# Designing a minibinder against an archaeal COQ10 START domain protein

An arginine on one of the target's strands marks this site, flanked in the starting complex by aspartates from a 69-residue minibinder. The target is an archaeal coenzyme Q-binding protein COQ10 START domain-containing protein, or possibly one domain of it. All structures and changes in binding described here are computed, with nothing measured at the bench.

Target sequence: MAVYERTTRVRAPFEEVWEFHATTDGLVALTPNWLGLKVEEVTGPDGEPDPAELVEGSEIQLSLRPFGVGPRRRTKSVIVERREQDGTAFFRDRMVEGPFSEWLHTHAFYAGEDDTIVRDRVEYELPGGAPGRLAARAMVVGMAPMFRYRHRRTRELLED

Starting binder: MEKPEIEVEISGDGDFVIIEFNTTDPEYLEKYREAFKKATGLNIPVLPINGHAYYAIDKDKLDEFLKEI

Co-folded model of the target and the binder:
């Protein structure tokens, strides 16, 4: 099991930051272009298509084509937990179809006086035993720039 | 009374801190909320995530918070 974490301050109100992250539009806006992201299908927990908000039980089918090279790779993720209370919120998604044997992403948000702390934590594992564990440690090369982009875009879109 | 372990992570930019409490015991969480309110003026309940409790606090308020817990 490998872990990647990144935390940043966003100088925007908690409610704006939290609401932005609870949507498919937020996901698309925060994903680097070089991943070639395409949203294939989003369904709510009761199977309703295109929910306005990603609540617990929502399913998200994506595809990626990194650098526009090779076949398009499909994934499916589920929002497995979503909690909100005054001044703190999080949601967690798990990849149920895709290249990882384990992928649990926690998106956490903490209110300050006039700002919000955003924390991303990914717990992940690749198949294949010891070779897979080595590859997971090397995957930081792709994870780090992806989350630096994500946090920079969050600030660009919401601060002011 | 046995105090839970506390872990502190300083942000990459260095101006805020994530505090992790290795407990979900309501008595400790209430003490942490009162200390946080005293140090910051903010009344934010602790929200446990994955069995751990977290606060984010400005670096210049960390020492005052730690004194109260």
């Amino acid at each position: 099991m490998a872990v990647y974490e990144r935390t940043t301050r966003v100088r925007a109100p908690f409610e704006e930051v939290w609401e932005f992250h609870a949507t498919t539009d937020g996901l698309v806006a925060l994903t680097p272009n070089w991943l070639g992201l395409k949203v294939e299908e989003v369904t709510g927990p009761d199977g309703e298509p295109d929910p306005a908000e990603l609540v617990e039980g929502s399913e998200i089918q994506l595809s990626l084509r990194p650098f526009g090279v090779g076949p398009r790779r499909r994934t499916k993720s589920v929002i497995v937990e979503r909690r909100e209370q005054d001044g703190t919120a999080f949601f967690r998604d798990r990849m149920v179809e895709g290249p990882f044997s384990e992928w649990l992403h926690t998106h956490a948000f903490y209110a300050g006086e006039d700002d919000t702390i955003v924390r991303d934590r990914v717990e992940y594992e690749l198949p294949g035993g010891a070779p897979g564990r080595l590859a997971a440690r090397a995957m930081v090369v792709g994870m780090a720039p992806m989350f630096r982009y994500r946090h920079r875009r969050t600030r660009e879109l919401l601060e002011d | 009374m046995e105090k839970p372990e506390i872990e502190v992570e300083i942000s990459g930019d260095g101006d805020f801190v994530i505090i992790e409490f290795n407990t979900t015991d309501p008595e400790y969480l209430e003490k942490y909320r009162e200390a946080f309110k005293k140090a910051t003026g903010l009344n934010i309940p602790v929200l446990p995530i994955n069995g751990h409790a977290y606060y984010a606090i400005d670096k210049d308020k960390l020492d005052e918070f730690l004194k109260e817990i």

Each step makes one substitution in the baseline, the best binder so far.

## Step 1: Y54V

Q: Y54, on binder strand 4, rests against target Y110. What happens when it becomes valine?

A: Predicted binding is essentially unchanged, and the baseline stays. V54 still touches Y110, while binder E20 and K61 gain salt bridges to target R119 and E113. The ring appears dispensable, though these shifts may mask a cost.

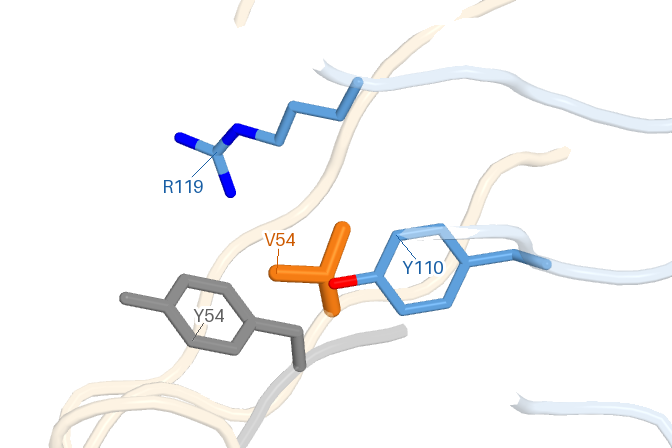
Y54V beside target Y110 and R119, with the old side chain gray, the new one orange and target residues blue. Here and below, any dashes link polar atoms that lie close in one sampled model; the text counts only contacts that most of the models share.

## Step 2: L47F

Q: L47, on binder strand 3, nestles among target Q85, T88, A89 and F90. How does phenylalanine compare?

A: The variant ranks lower and is set aside. It cannot be placed reliably on the target, so its contacts are unknown. A rigid ring may fit this spot less well than leucine does.

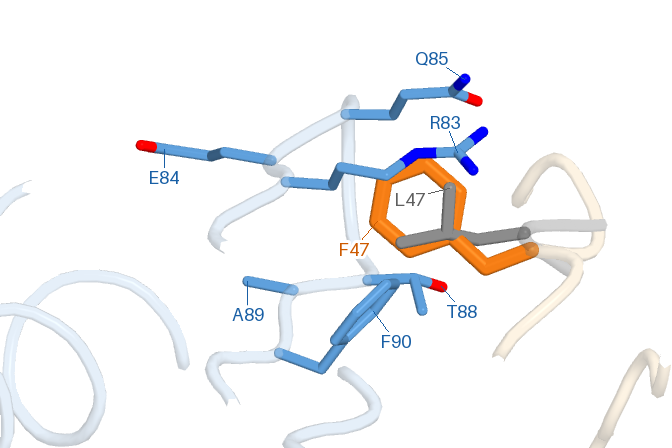
L47F with target R83, E84, Q85, T88, A89 and F90.

## Step 3: I18W

Q: I18, on binder strand 2, touches target T7. What does tryptophan do here?

A: Computed binding goes down, so I18 stays. No dependable pose emerges, but one plausible reading is that the bulky indole lacks room against the target's strand.

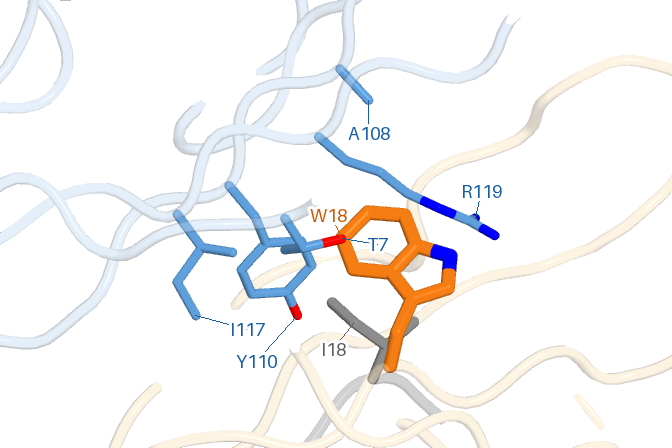
I18W with target T7, A108, Y110, I117 and R119.

## Step 4: D15Q

Q: Binder loop residue D15 forms a salt bridge with target R9. What follows from a change to glutamine?

A: The substitution is predicted to be deleterious and is dropped. The binder's placement becomes uncertain. Glutamine can hydrogen bond but has no charge to offer arginine, which probably contributes.

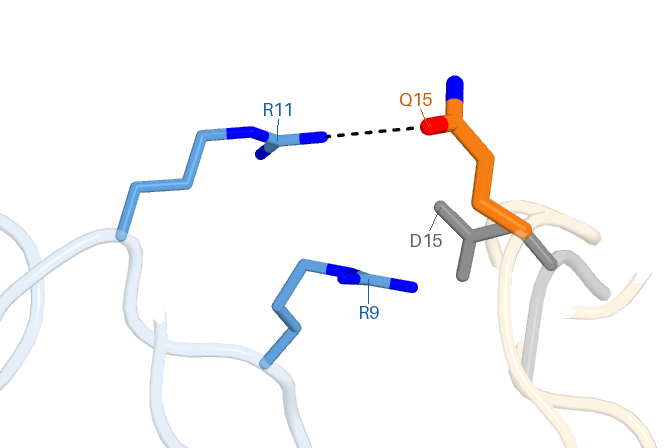
D15Q near target R9 and R11.

## Step 5: G12E

Q: G12, in a binder loop, makes no lasting contact with the target. What is the effect of glutamate?

A: Predicted binding is improved, and G12E enters the baseline. E12 forms salt bridges with target R6 and R148. The gain likely comes from reaching positive charges that glycine, lacking a side chain, leaves unused.

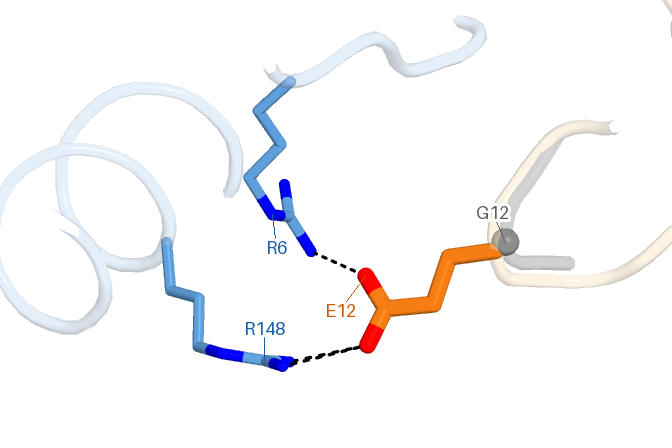
G12E with target R6 and R148.

## Step 6: I49N

Q: I49, on binder strand 3, lies against target F90 and T106. How does asparagine fare?

A: The modelled interaction gets weaker, and I49 is retained. N49 still meets F90 and adds a hydrogen bond to target R92, but loses T106. Binder V46 also loses its backbone hydrogen bond to target Q85. The new polar contact apparently cannot replace hydrophobic cover over F90.

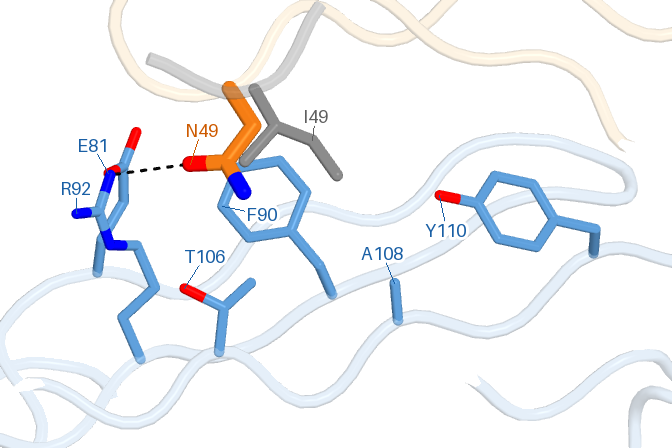
I49N among target residues including F90, R92 and T106.

## Step 7: I44S

Q: Binder loop residue I44 sits against target G87 and A111. What happens with serine?

A: Computed binding falls, leaving the baseline as it is. S44 only grazes target D86, G87, T88 and A111, and the hydrogen bond from binder V46 to target Q85 disappears. Small target residues probably leave a space that takes a larger hydrophobic side chain to fill.

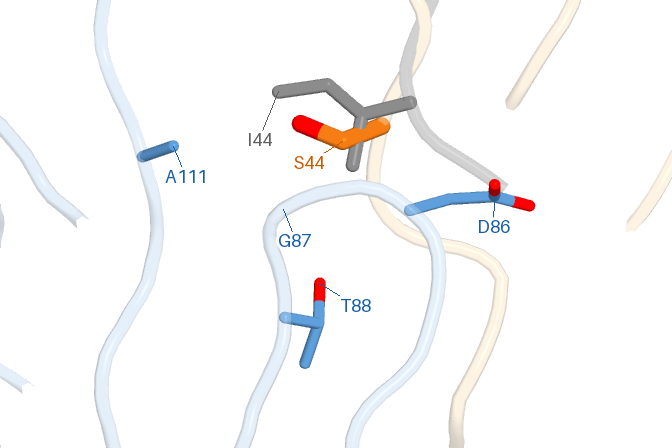
I44S with target D86, G87, T88 and A111.

## Step 8: L47P

Q: In this baseline, binder L47 contacts target R83, E84, Q85, T88, A89 and F90. What does proline do in this strand position?

A: Predicted binding is sharply reduced, and leucine stays. There is no trustworthy pose to inspect. Proline has less reach and lacks a backbone NH, so it may disturb both packing and strand. Together with L47F, this suggests that leucine's shape matters.

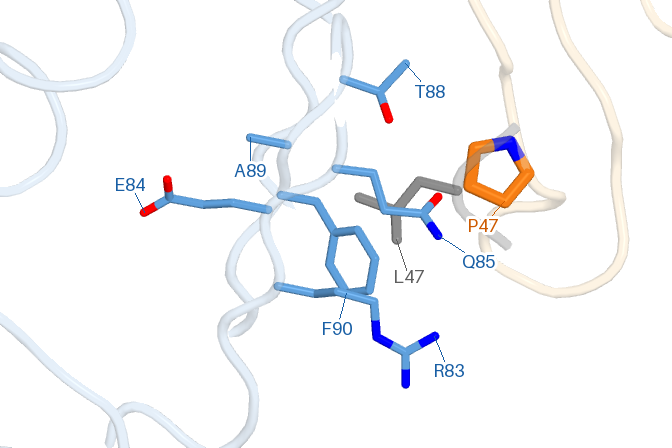
L47P with target R83, E84, Q85, T88, A89 and F90.

## Step 9: A56M

Q: A56, on binder strand 4, touches target Y110 and I117. How does the longer methionine rank?

A: It ranks lower and is not kept. M56 touches the same partners, while binder P45 gains contact with target D86 and binder V46 loses its hydrogen bond to target Q85. The extra bulk may nudge an already close fit out of place.

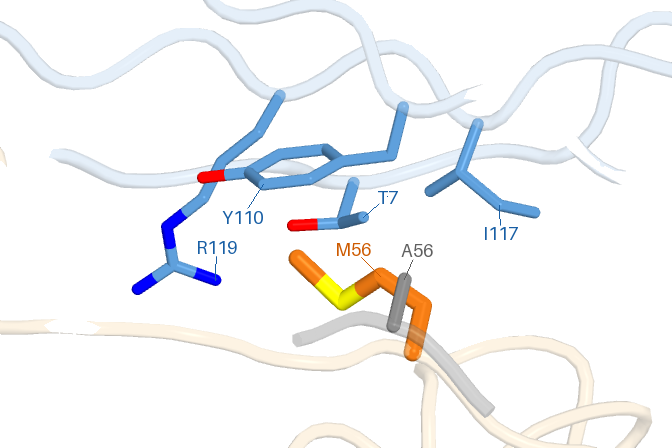
A56M with target T7, Y110, I117 and R119.

## Step 10: D58E

Q: D58, on binder strand 4, is salt-bridged to target R9. What comes of glutamate, with the same charge and one more methylene?

A: The modelled interaction weakens, so aspartate remains. E58 keeps the bridge, although binder V46 loses its hydrogen bond to target Q85. The local contacts do not explain the result; the shorter acid may simply suit the spacing.

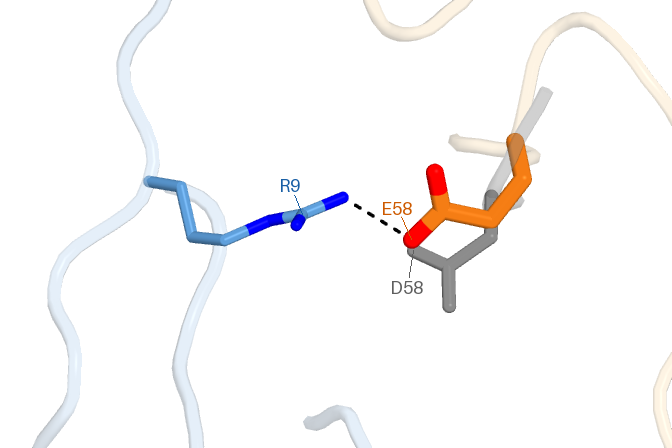
D58E beside target R9.

## Step 11: F16W

Q: F16, on binder strand 2, spreads across target T7, T8, R9 and I117. What is the result of tryptophan?

A: Computed binding goes down, and F16 is kept. W16 holds on to R9 and I117 but leaves T7 and T8, and binder E12 loses its bridge to target R148. The larger ring seems unable to lie along the target strand in the same way.

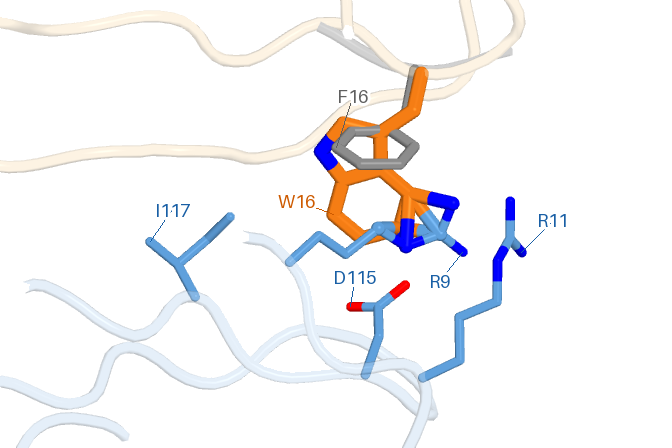
F16W, with the old binder laid onto the new pose, near target R9, R11, D115 and I117.

## Step 12: N50D

Q: Binder loop residue N50 leans on target R92. What happens when it becomes aspartate?

A: The modelled interaction gets much stronger, and N50D joins G12E in the baseline. D50 keeps the packing and adds a salt bridge to R92. Adding charge with almost no change in shape probably explains the gain, despite the like charge of target E123 nearby.

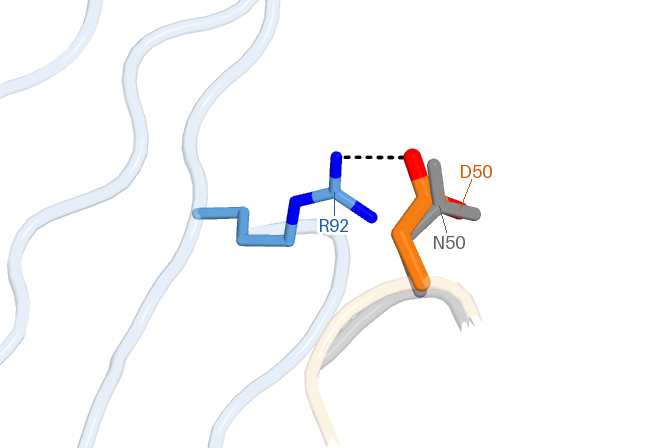
N50D beside target R92.

## Step 13: L42V

Q: L42, in a binder loop, rests on target G112. How does the shorter valine compare?

A: It ranks far lower and is discarded. V42 touches target E113 instead, and the whole pose shifts. Binder D15 loses its salt bridge and backbone hydrogen bond to target R9, and binder F16 parts from target I117. Leucine's reach may help seat the entire binder.

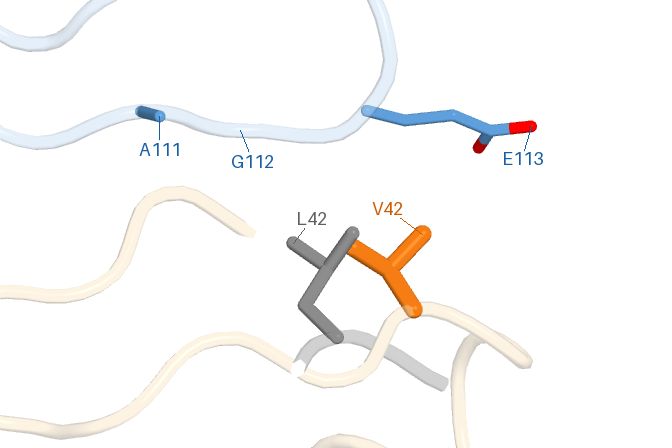
L42V with target A111, G112 and E113.

## Step 14: V46P

Q: Binder loop residue V46 makes a backbone hydrogen bond to target Q85. What does proline do here?

A: Computed binding goes up, and V46P is carried forward. P46 preserves that bond, binder P45 gains a backbone hydrogen bond to target T88, and binder E9 pairs with target R119, though binder L47 leaves target R83 and E84. Proline's restricted backbone may hold this loop in a suitable shape.

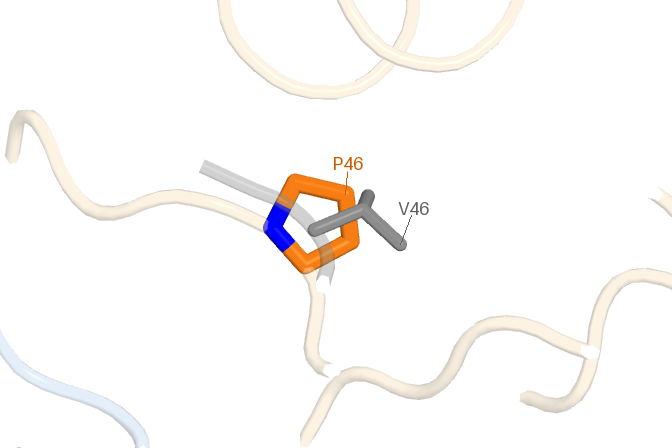
V46P, with no target residue close enough to be drawn.

## Step 15: P45H

Q: In the same binder loop, P45 touches target Q85 and hydrogen bonds through its backbone to target T88. What is the effect of histidine?

A: The substitution is predicted to be neutral, so P45 stays. H45 keeps those contacts and adds packing and a backbone-to-backbone hydrogen bond with target D86, while binder P46 loses its bond to Q85. Gains and losses may roughly cancel.

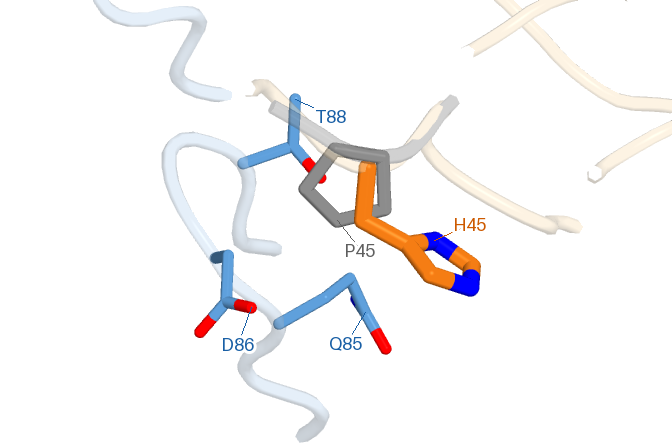
P45H with target Q85, D86 and T88.

## Step 16: F16Q

Q: Binder F16 still covers target T7, T8, R9 and I117 from strand 2. How does glutamine fare?

A: Predicted binding is reduced, and the baseline holds. Q16 retains only I117. A flexible polar chain probably cannot supply the flat surface of phenylalanine, and the tryptophan result suggests that the ring's size matters too.

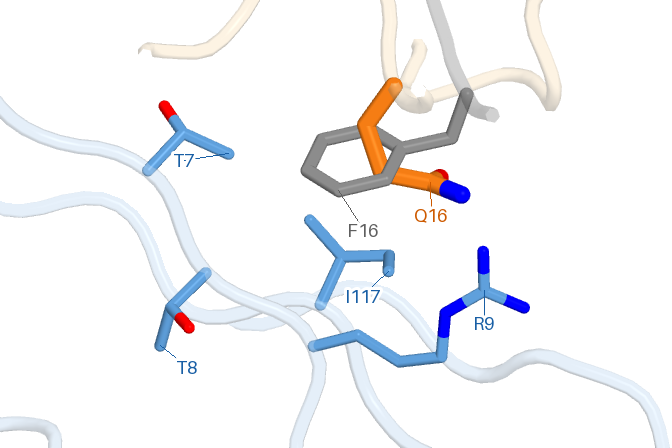
F16Q with target T7, T8, R9 and I117.

## Step 17: D58G

Q: Binder D58 pairs with target R9 from strand 4. What follows from a change to glycine?

A: The modelled interaction gets weaker, so D58 remains. G58 has no persistent contact with the target. The missing salt bridge is the likely cost, and glycine may also loosen the strand. Given D58E, both charge and length appear to count.

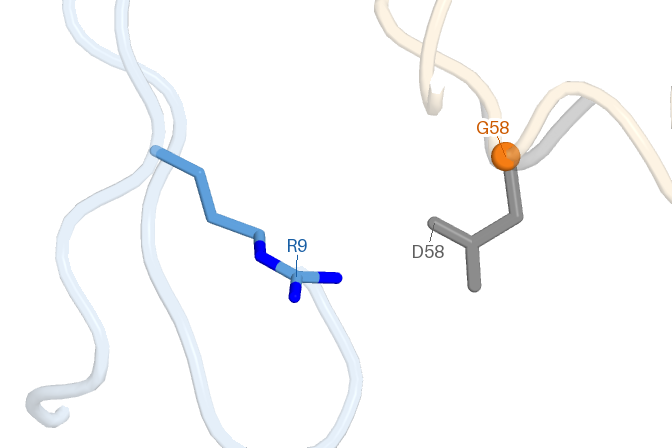
D58G beside target R9.

## Step 18: A56L

Q: Binder A56 meets target Y110 and I117 from strand 4. What happens with leucine?

A: The design ranks lower, and alanine is retained. L56 keeps those partners and also reaches target R119, but binder E9, E12 and D15 lose their salt bridges to target R119, R6 and R9. As with methionine, added bulk seems to disturb contacts elsewhere.

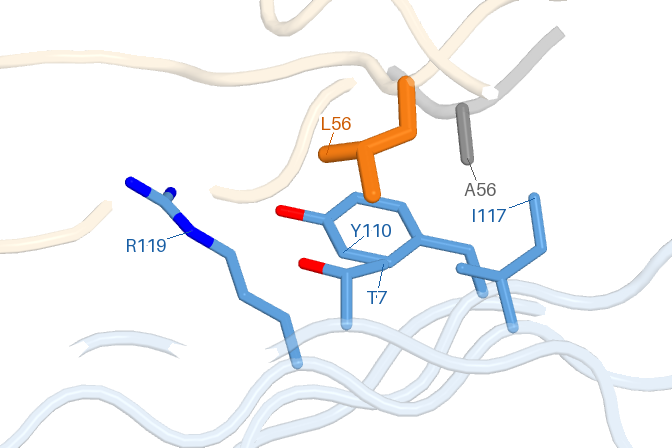
A56L with target T7, Y110, I117 and R119.

## Step 19: D15P

Q: Binder loop residue D15 is salt-bridged to target R9. How does proline compare?

A: Computed binding drops, and the substitution is left out. P15 hardly reaches R9, and binder I18 loses contact with target T7. Both proline and glutamine remove the negative charge, which points to the salt bridge as this position's contribution.

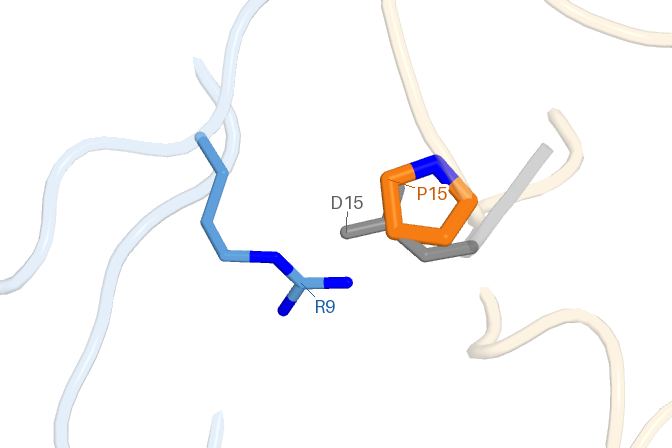
D15P beside target R9.

## The final design

The best design overall carries G12E, N50D and V46P. It ranks far higher than the start, and its interface is predicted with confidence.

Final binder: MEKPEIEVEISEDGDFVIIEFNTTDPEYLEKYREAFKKATGLNIPPLPIDGHAYYAIDKDKLDEFLKEI

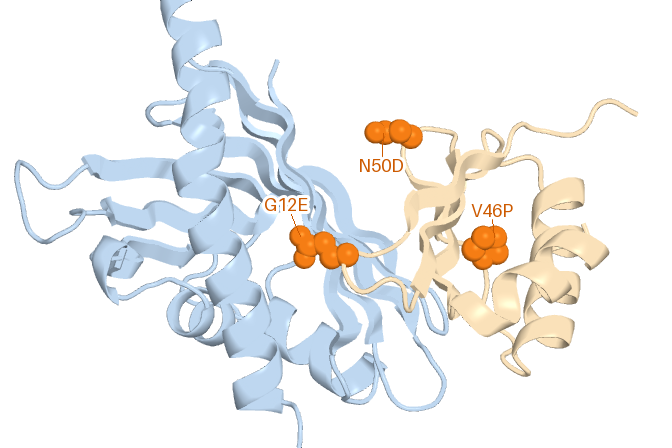
The whole final complex, with the target pale blue, the binder pale orange and side chains that differ from the start as orange spheres.

## What this target wants from a binder

The predictions favor acidic side chains facing the target's arginines: binder D50 at target R92, E12 at R6, and D15 and D58 at R9. The largest predicted gain comes from giving binder position 50 a charge while preserving its shape. Binder E9 also pairs with target R119, though no substitution tests it.

They also favor closely sized hydrophobic residues. Binder F16 covers target T7 to R9 and I117, and binder I18 meets T7. Binder L47 and I49 lie against target F90, while the small binder A56 fits against target Y110 and I117. Binder L42 and I44 reach the target loops around G112 and G87, and proline suits binder loop position 46. Binder positions 45 and 54 each tolerate the one alternative tried.

The changes to avoid in the binder, by these predictions, are extra bulk at 16, 18, 47 or 56, polar replacements at 16, 44 or 49, and loss of charge at 15 or 58. Even a longer acid at 58 is disfavored. The heaviest predicted penalties come from proline in the strand at 47 and from shortening L42 to valine.